The target is an RNA-binding S4 domain-containing protein from Bacteroidota.

Target sequence: MAENVRVDKWLWAVRIYKTRSQATDACRKGHISIGDLPVKPSRIVHAGETVKVRKDQVVRSFKVVKLAEKRMSAKFVLDFLEDVTPPEEREIIEMQKNMRWITREKGTGRPTKKDRRDLDEFFDF

Starting minibinder: GFEEFLEILLELKREYKATLRAKLKAVGGKDRAKAYRIAEEEKRKYLIKLYKIMRAYFKQQANQ

The two are predicted to dock like this:
Amino acid sequence: MAENVRVDKWLWAVRIYKTRSQATDACRKGHISIGDLPVKPSRIVHAGETVKVRKDQVVRSFKVVKLAEKRMSAKFVLDFLEDVTPPEEREIIEMQKNMRWITREKGTGRPTKKDRRDLDEFFDF
Amino acid sequence: GFEEFLEILLELKREYKATLRAKLKAVGGKDRAKAYRIAEEEKRKYLIKLYKIMRAYFKQQANQ
Repeated sequence: MAENVRVDKWLWAVRIYKTRSQATDACRKGHISIGDLPVKPSRIVHAGETVKVRKDQVVRSFKVVKLAEKRMSAKFVLDFLEDVTPPEEREIIEMQKNMRWITREKGTGRPTKKDRRDLDEFFDF
Repeated sequence: GFEEFLEILLELKREYKATLRAKLKAVGGKDRAKAYRIAEEEKRKYLIKLYKIMRAYFKQQANQ
């Protein structure tokens, strides 16, 4: 039988969250969903399910390929999950990367510290 | 200027919240999954517009 693996443990095992505690907190805050419903940290996850993870103002979608109980090396992660993030959300992720690129270039009209504070409210979900 | 840019973003945020509120009211309290999907879809639409406006503004500032 496949093990009964909690979603918070699986998220940590596949390195989506750095610590078990962060994964548990993400579930409690409603940032983790399966079947378009937020899930409790204790929800048992099964292969074939898609876990949606809200992090950094974007939602990535990961299909569970294999269950895991122990935190793995980064090189094995792609054996255990498949990133199935929809194209529309990928567009947002790309736009975030483009903004970080613009702000990293010296002398390119980069937002000031005050500008960044003024913009933060528009990302409050 | 930056102030006018912020005013454009404020209007966008107001429109997003009003649209979201109306759509969630139409769903009612019984269908949590549908309400969740609607909220995520409206947030996605808002973020795409937000990033496009921000990108255009800061790209123009870099070219000046």

All structures are computed, and every binding outcome is a prediction from a modelled interface rather than a measurement.

The first mutant, L9V, is examined for binding, and the result is a predicted loss relative to the starting design, which serves as the baseline. The edit shortens a hydrophobic side chain in the binder's first helix. Neither design is placed reliably on the target, so contacts cannot explain the loss.

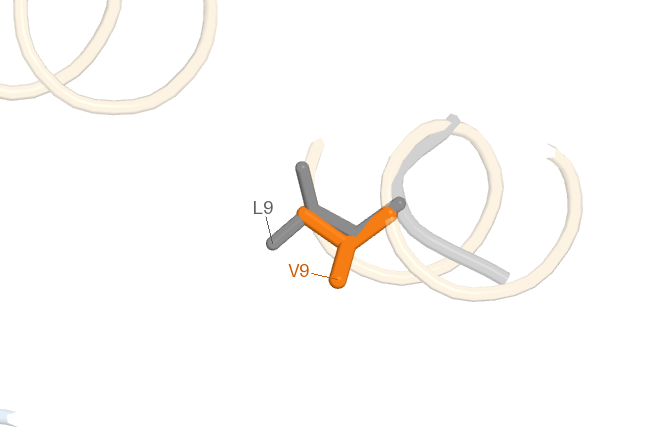
L9V, with the old binder laid onto the new pose, the old side chain gray and the new one orange; target residues, blue in close-ups, are too distant to appear. The close-ups each come from a single predicted structure, whose polar contacts are dashed; a bond that most other predictions lack is treated as absent in the text.

L9W with Y51K versus the baseline: predicted binding favors the baseline. The first helix gains a bulky ring, while the second trades a ring for a positive charge. The pose remains uncertain, and the two effects cannot be separated.

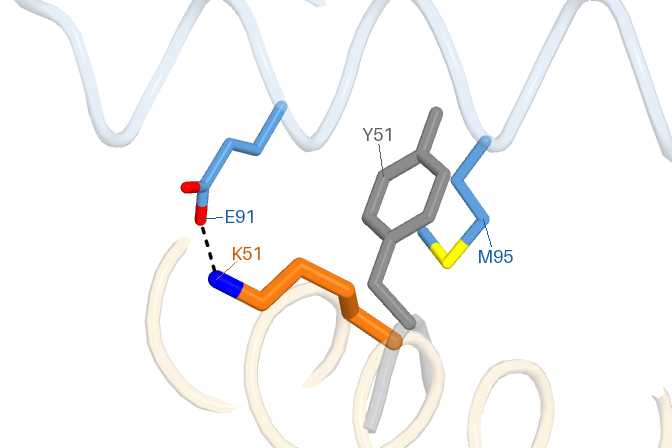
Y51K near target Glu91 and Met95, with the old binder laid onto the new pose.

The R44Y mutant is expected to bind worse than the baseline. An aromatic ring replaces a charged side chain on the second helix, but there is no dependable pose from which to read a cause.

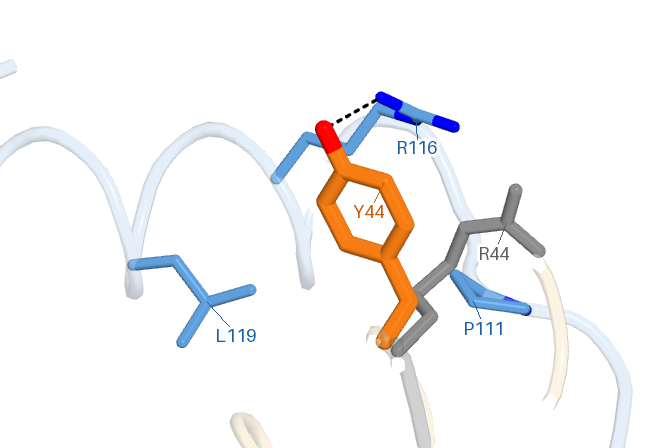
R44Y near target Pro111, Arg116 and Leu119, with the old binder laid onto the new pose.

In the K43R mutant, predicted recognition of the target is greatly improved, and this becomes the baseline. The binder, unsettled with Lys43, now takes a well-defined position. From the second helix, Arg43 forms a salt bridge with target Glu89, hydrogen-bonds to the backbone of Gln57 and rests against Phe125. Since the charge is unchanged, the gain plausibly comes from arginine's flat guanidinium group, which can engage several partners at once.

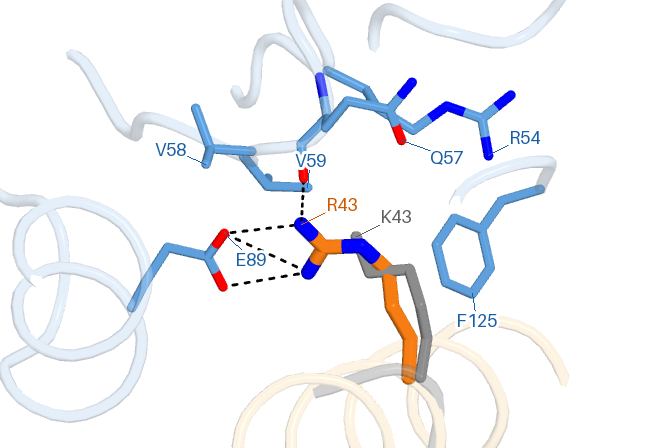
K43R among target Arg54, Gln57, Glu89 and Phe125.

Binding is next assessed for Y51Q, and the prediction is a loss against the baseline. Binder Tyr51 lies against target Met95, Gln96, Met99 and Phe123. Glutamine instead hydrogen-bonds to target Glu91 and touches Ile92, and the pose shifts, rearranging the first helix's contacts. The ring appears to anchor the binder on a largely hydrophobic patch.

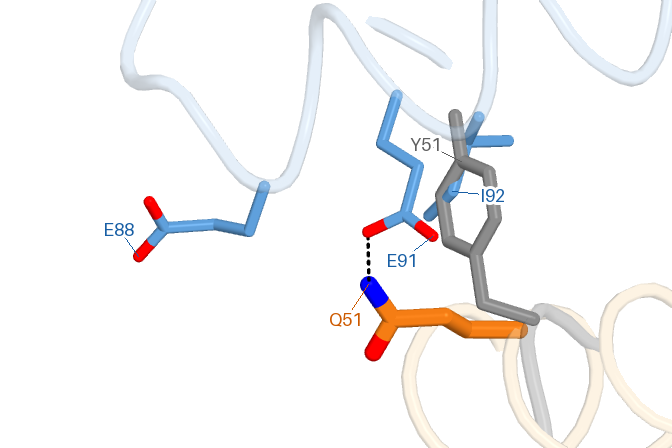
Y51Q near target Glu88, Glu91 and Ile92, with the old binder laid onto the new pose.

A33F versus the baseline: the predicted advantage goes to the baseline. Early in the binder's second helix, alanine and phenylalanine both touch target Leu37. The larger side chain finds no new partner, and the contacts leave the loss unexplained.

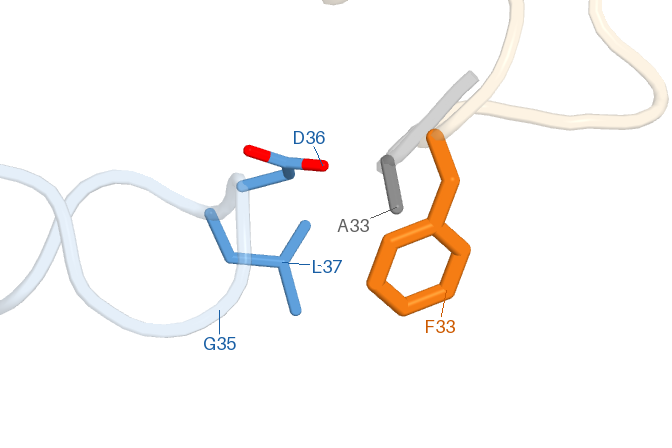
A33F beside target Gly35, Asp36 and Leu37.

The mutant combining L9F and L50W is predicted to bind far worse than the baseline. Binder position 9 moves from target Phe122 to Leu119, while position 50, previously against both Phe122 and Phe123, keeps only Phe123. Binder Phe5 also loses target Leu119, and binder Met54 loses Phe123. The larger rings may disrupt a close hydrophobic fit, though neither edit can be blamed individually here.

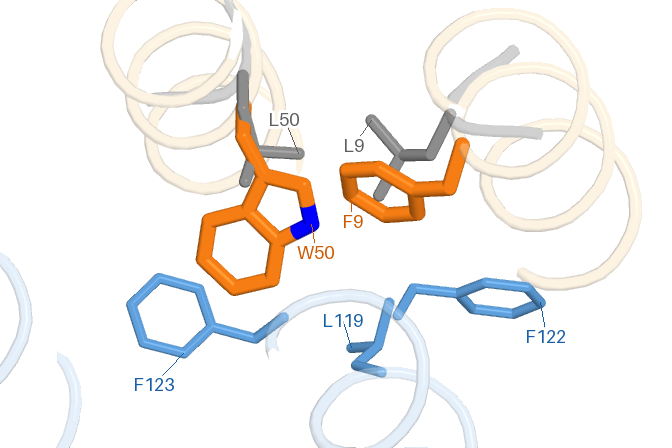
L9F and L50W with target Leu119, Phe122 and Phe123.

In the M54A mutant, modelled recognition is about equal to that of the baseline, which stays unchanged. Binder Met54 reaches target Met99 and Phe123, whereas alanine retains only Met99. The missing contact seems dispensable, perhaps because other binder residues also cover Phe123.

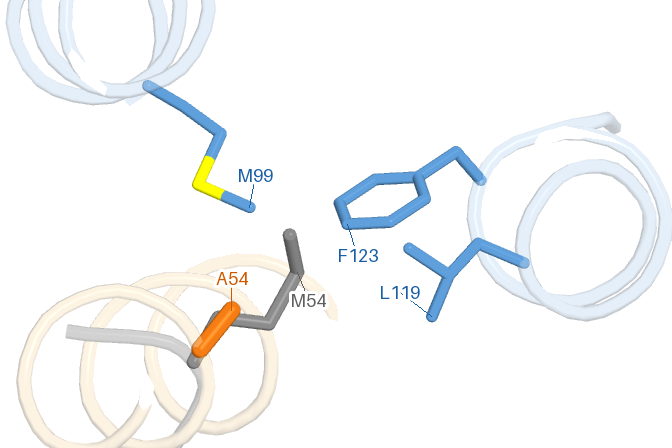
M54A with target Met99, Leu119 and Phe123.

For R44I, the binding calculation returns a large loss relative to the baseline. Binder Arg44 pairs with target Glu89 and leans on Ile92. Isoleucine preserves the Ile92 contact but cannot form the salt bridge, which is the likely cost. A new contact between binder Phe58 and target Gly109 does not compensate.

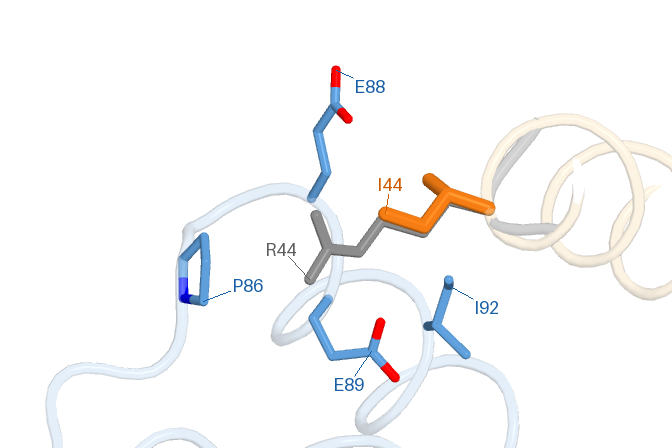
R44I near target Pro86, Glu88, Glu89 and Ile92.

A33I with K59E versus the baseline: predicted binding favors the mutant, and both edits are carried forward. Binder Ile33 touches target Leu37, as alanine did. Toward the other end of the second helix, Glu59 meets target Ile102, where Lys59 had no lasting partner, and the backbone of binder Ala62 gains a hydrogen bond to target Thr108. The new contacts cluster near position 59, but the credit belongs to the pair.

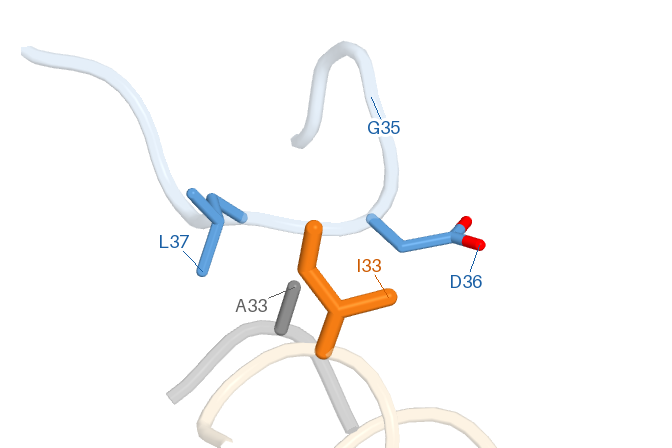
A33I beside target Gly35, Asp36 and Leu37.

The R44M mutant is expected to bind worse than this new baseline. Methionine lies against target Glu88 and Ile92 but gives up the salt bridge to Glu89. The bridge from binder Glu40 to target Lys52 also disappears, as does the hydrogen bond from binder Ala62. Together with R44I, this suggests that hydrophobic contact cannot stand in for the charge at position 44.

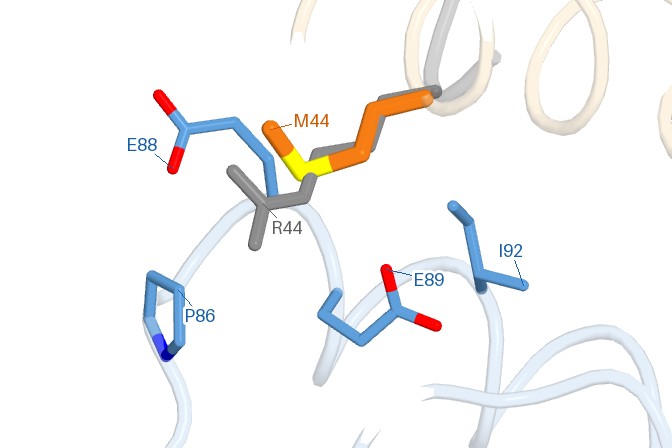
R44M near target Pro86, Glu88, Glu89 and Ile92.

With L50W alone, predicted recognition is poorer than in the baseline. Tryptophan keeps leucine's partners, target Phe122 and Phe123, but the surroundings change. Binder Lys13 and Tyr46 no longer pack against Phe122, and binder Tyr16 leaves Phe125. Although a few contacts form elsewhere, the extra bulk seems to disturb neighboring side chains.

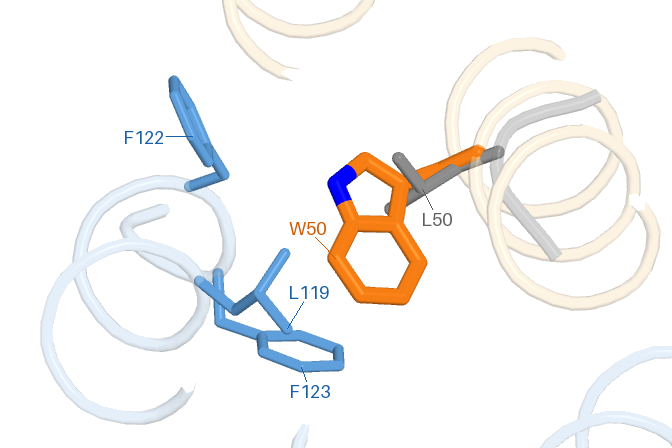
L50W with target Leu119, Phe122 and Phe123.

R55I is examined for binding, and the result is a predicted gain, making it the baseline. Binder Arg55 touched only target Ile102, whereas isoleucine contacts Met95, Asn98, Met99 and Ile102. A branched nonpolar side chain probably suits this mostly hydrophobic face of the target helix. The gain comes even though binder Lys52 loses target Met95 and binder Ala62 loses its hydrogen bond.

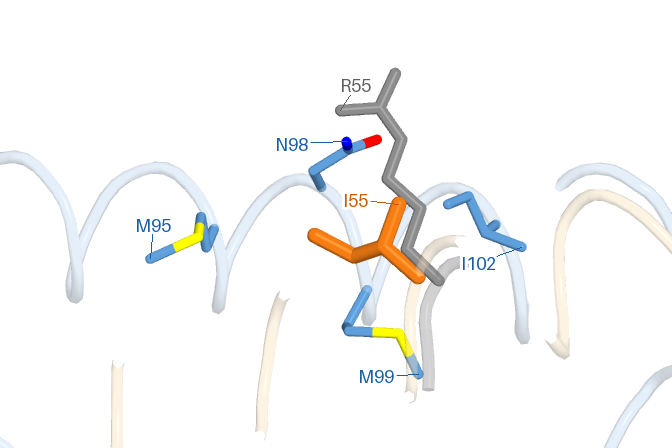
R55I with target Met95, Asn98, Met99 and Ile102.

I33H versus the baseline: roughly a tie in predicted binding, so the binder keeps Ile33. Histidine maintains the contact with target Leu37 and adds a hydrogen bond to the backbone of Gly35. That bond may only repay the cost of taking polar groups away from water.

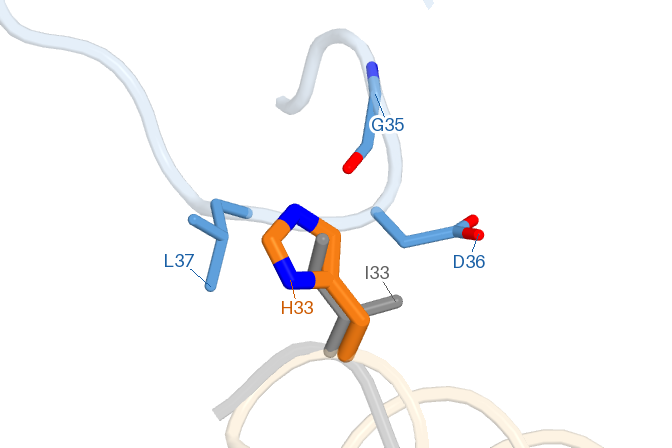
I33H beside target Gly35, Asp36 and Leu37.

The mutant carrying L6V and Y46F is predicted to bind worse than the baseline. Binder Leu6 reached target Asp118 and Phe122, but the shorter valine holds neither. Phe46 stays against target Phe125, yet loses tyrosine's packing with Phe122 and, lacking the hydroxyl, its hydrogen bond to that residue's backbone. Binder Lys13 switches its hydrogen bond from the backbone of target Glu121 to that of Phe122. Either edit could account for the loss.

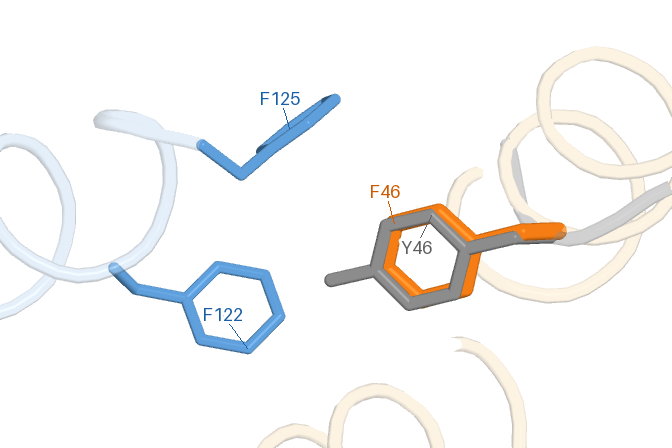
Y46F with target Phe122 and Phe125.

With R32F and Y36K together, modelled recognition falls below the baseline. Binder Phe32 keeps arginine's contact with target Leu37 and adds Pro38. Binder Tyr36 hydrogen-bonded to target Ser33 and lay against Ser33 and Asp36, while lysine only grazes this loop. Losing the tyrosine is a plausible cause, though it is not tested alone.

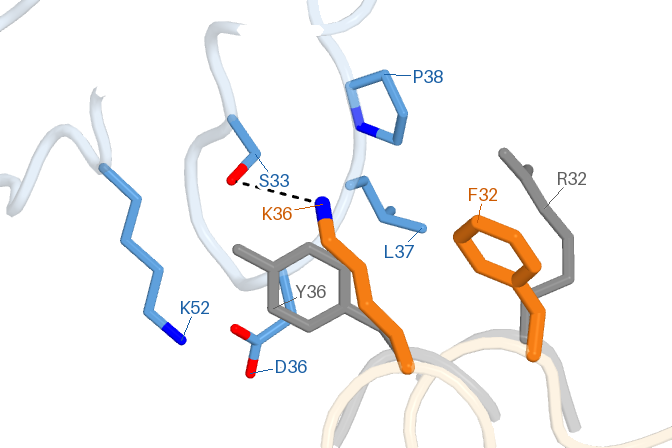
R32F and Y36K near target Ser33, Asp36, Leu37, Pro38 and Lys52.

Binding is evaluated for the reversion R43K, and the prediction is a large loss against the baseline. Lysine still touches target Phe125 and remains near the positive Arg54, but forfeits the Glu89 salt bridge and the Gln57 backbone hydrogen bond. Binder Glu40 also changes partners from target Lys52 to Arg54. This supports the inference that position 43 needs arginine's reach and geometry as well as its charge.

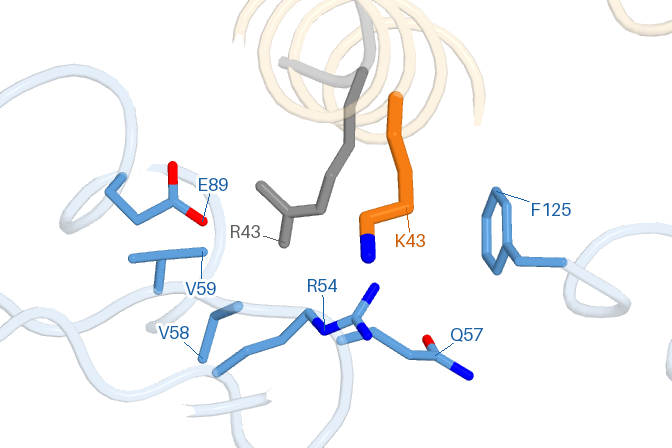
R43K among target Arg54, Gln57, Glu89 and Phe125.

L9W versus the baseline: a large predicted advantage to the baseline. Tryptophan retains leucine's contact with target Phe122 and adds Leu119. However, binder Phe2 replaces Phe5 against Leu119, and binder Lys13 loses both its Phe122 contact and its hydrogen bond to the backbone of target Glu121. The large ring probably crowds its neighbors out of position.

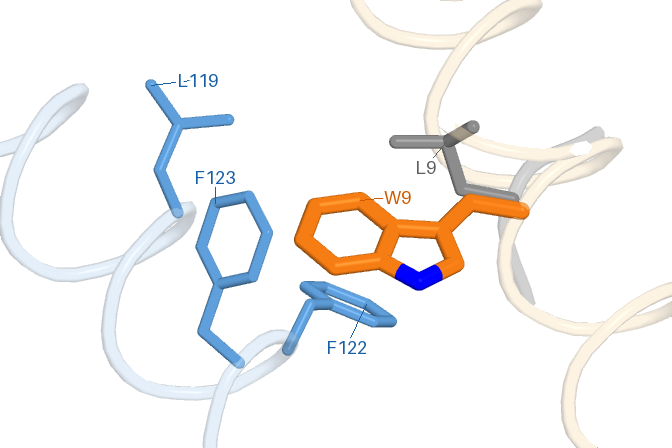
L9W with target Leu119, Phe122 and Phe123.

The best design overall carries A33I, K43R, R55I and K59E. It has a confidently modelled interface and is predicted to bind far better than the start.

Final sequence: GFEEFLEILLELKREYKATLRAKLKAVGGKDRIKAYRIAEEERRKYLIKLYKIMIAYFEQQANQ

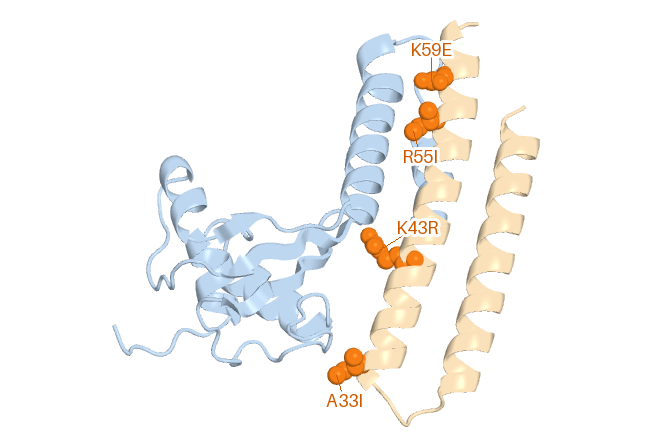
The whole final complex, with the target pale blue, the binder pale orange and the side chains that differ from the start as orange spheres.

Against this target, the predictions favor arginine at binder positions 43 and 44, both paired with target Glu89, with Arg43 also bonding to the Gln57 backbone. They favor an aromatic Tyr51 and a branched hydrophobic Ile55 against the target helix bearing Met95 and Met99. Around target Phe122 and Phe123, leucines at binder positions 9 and 50 appear to be a suitable size. Binder Leu6, Tyr36, Tyr46 and Glu59 are worth retaining, though the evidence comes only from paired edits. There is some freedom at position 54, which tolerates alanine, and at 33, which accepts isoleucine or histidine but fares worse with phenylalanine.

The predictions argue against lysine at binder position 43, uncharged replacements at 44, trading the ring at 51 for a flexible polar side chain, and bulky aromatics at 9 or 50.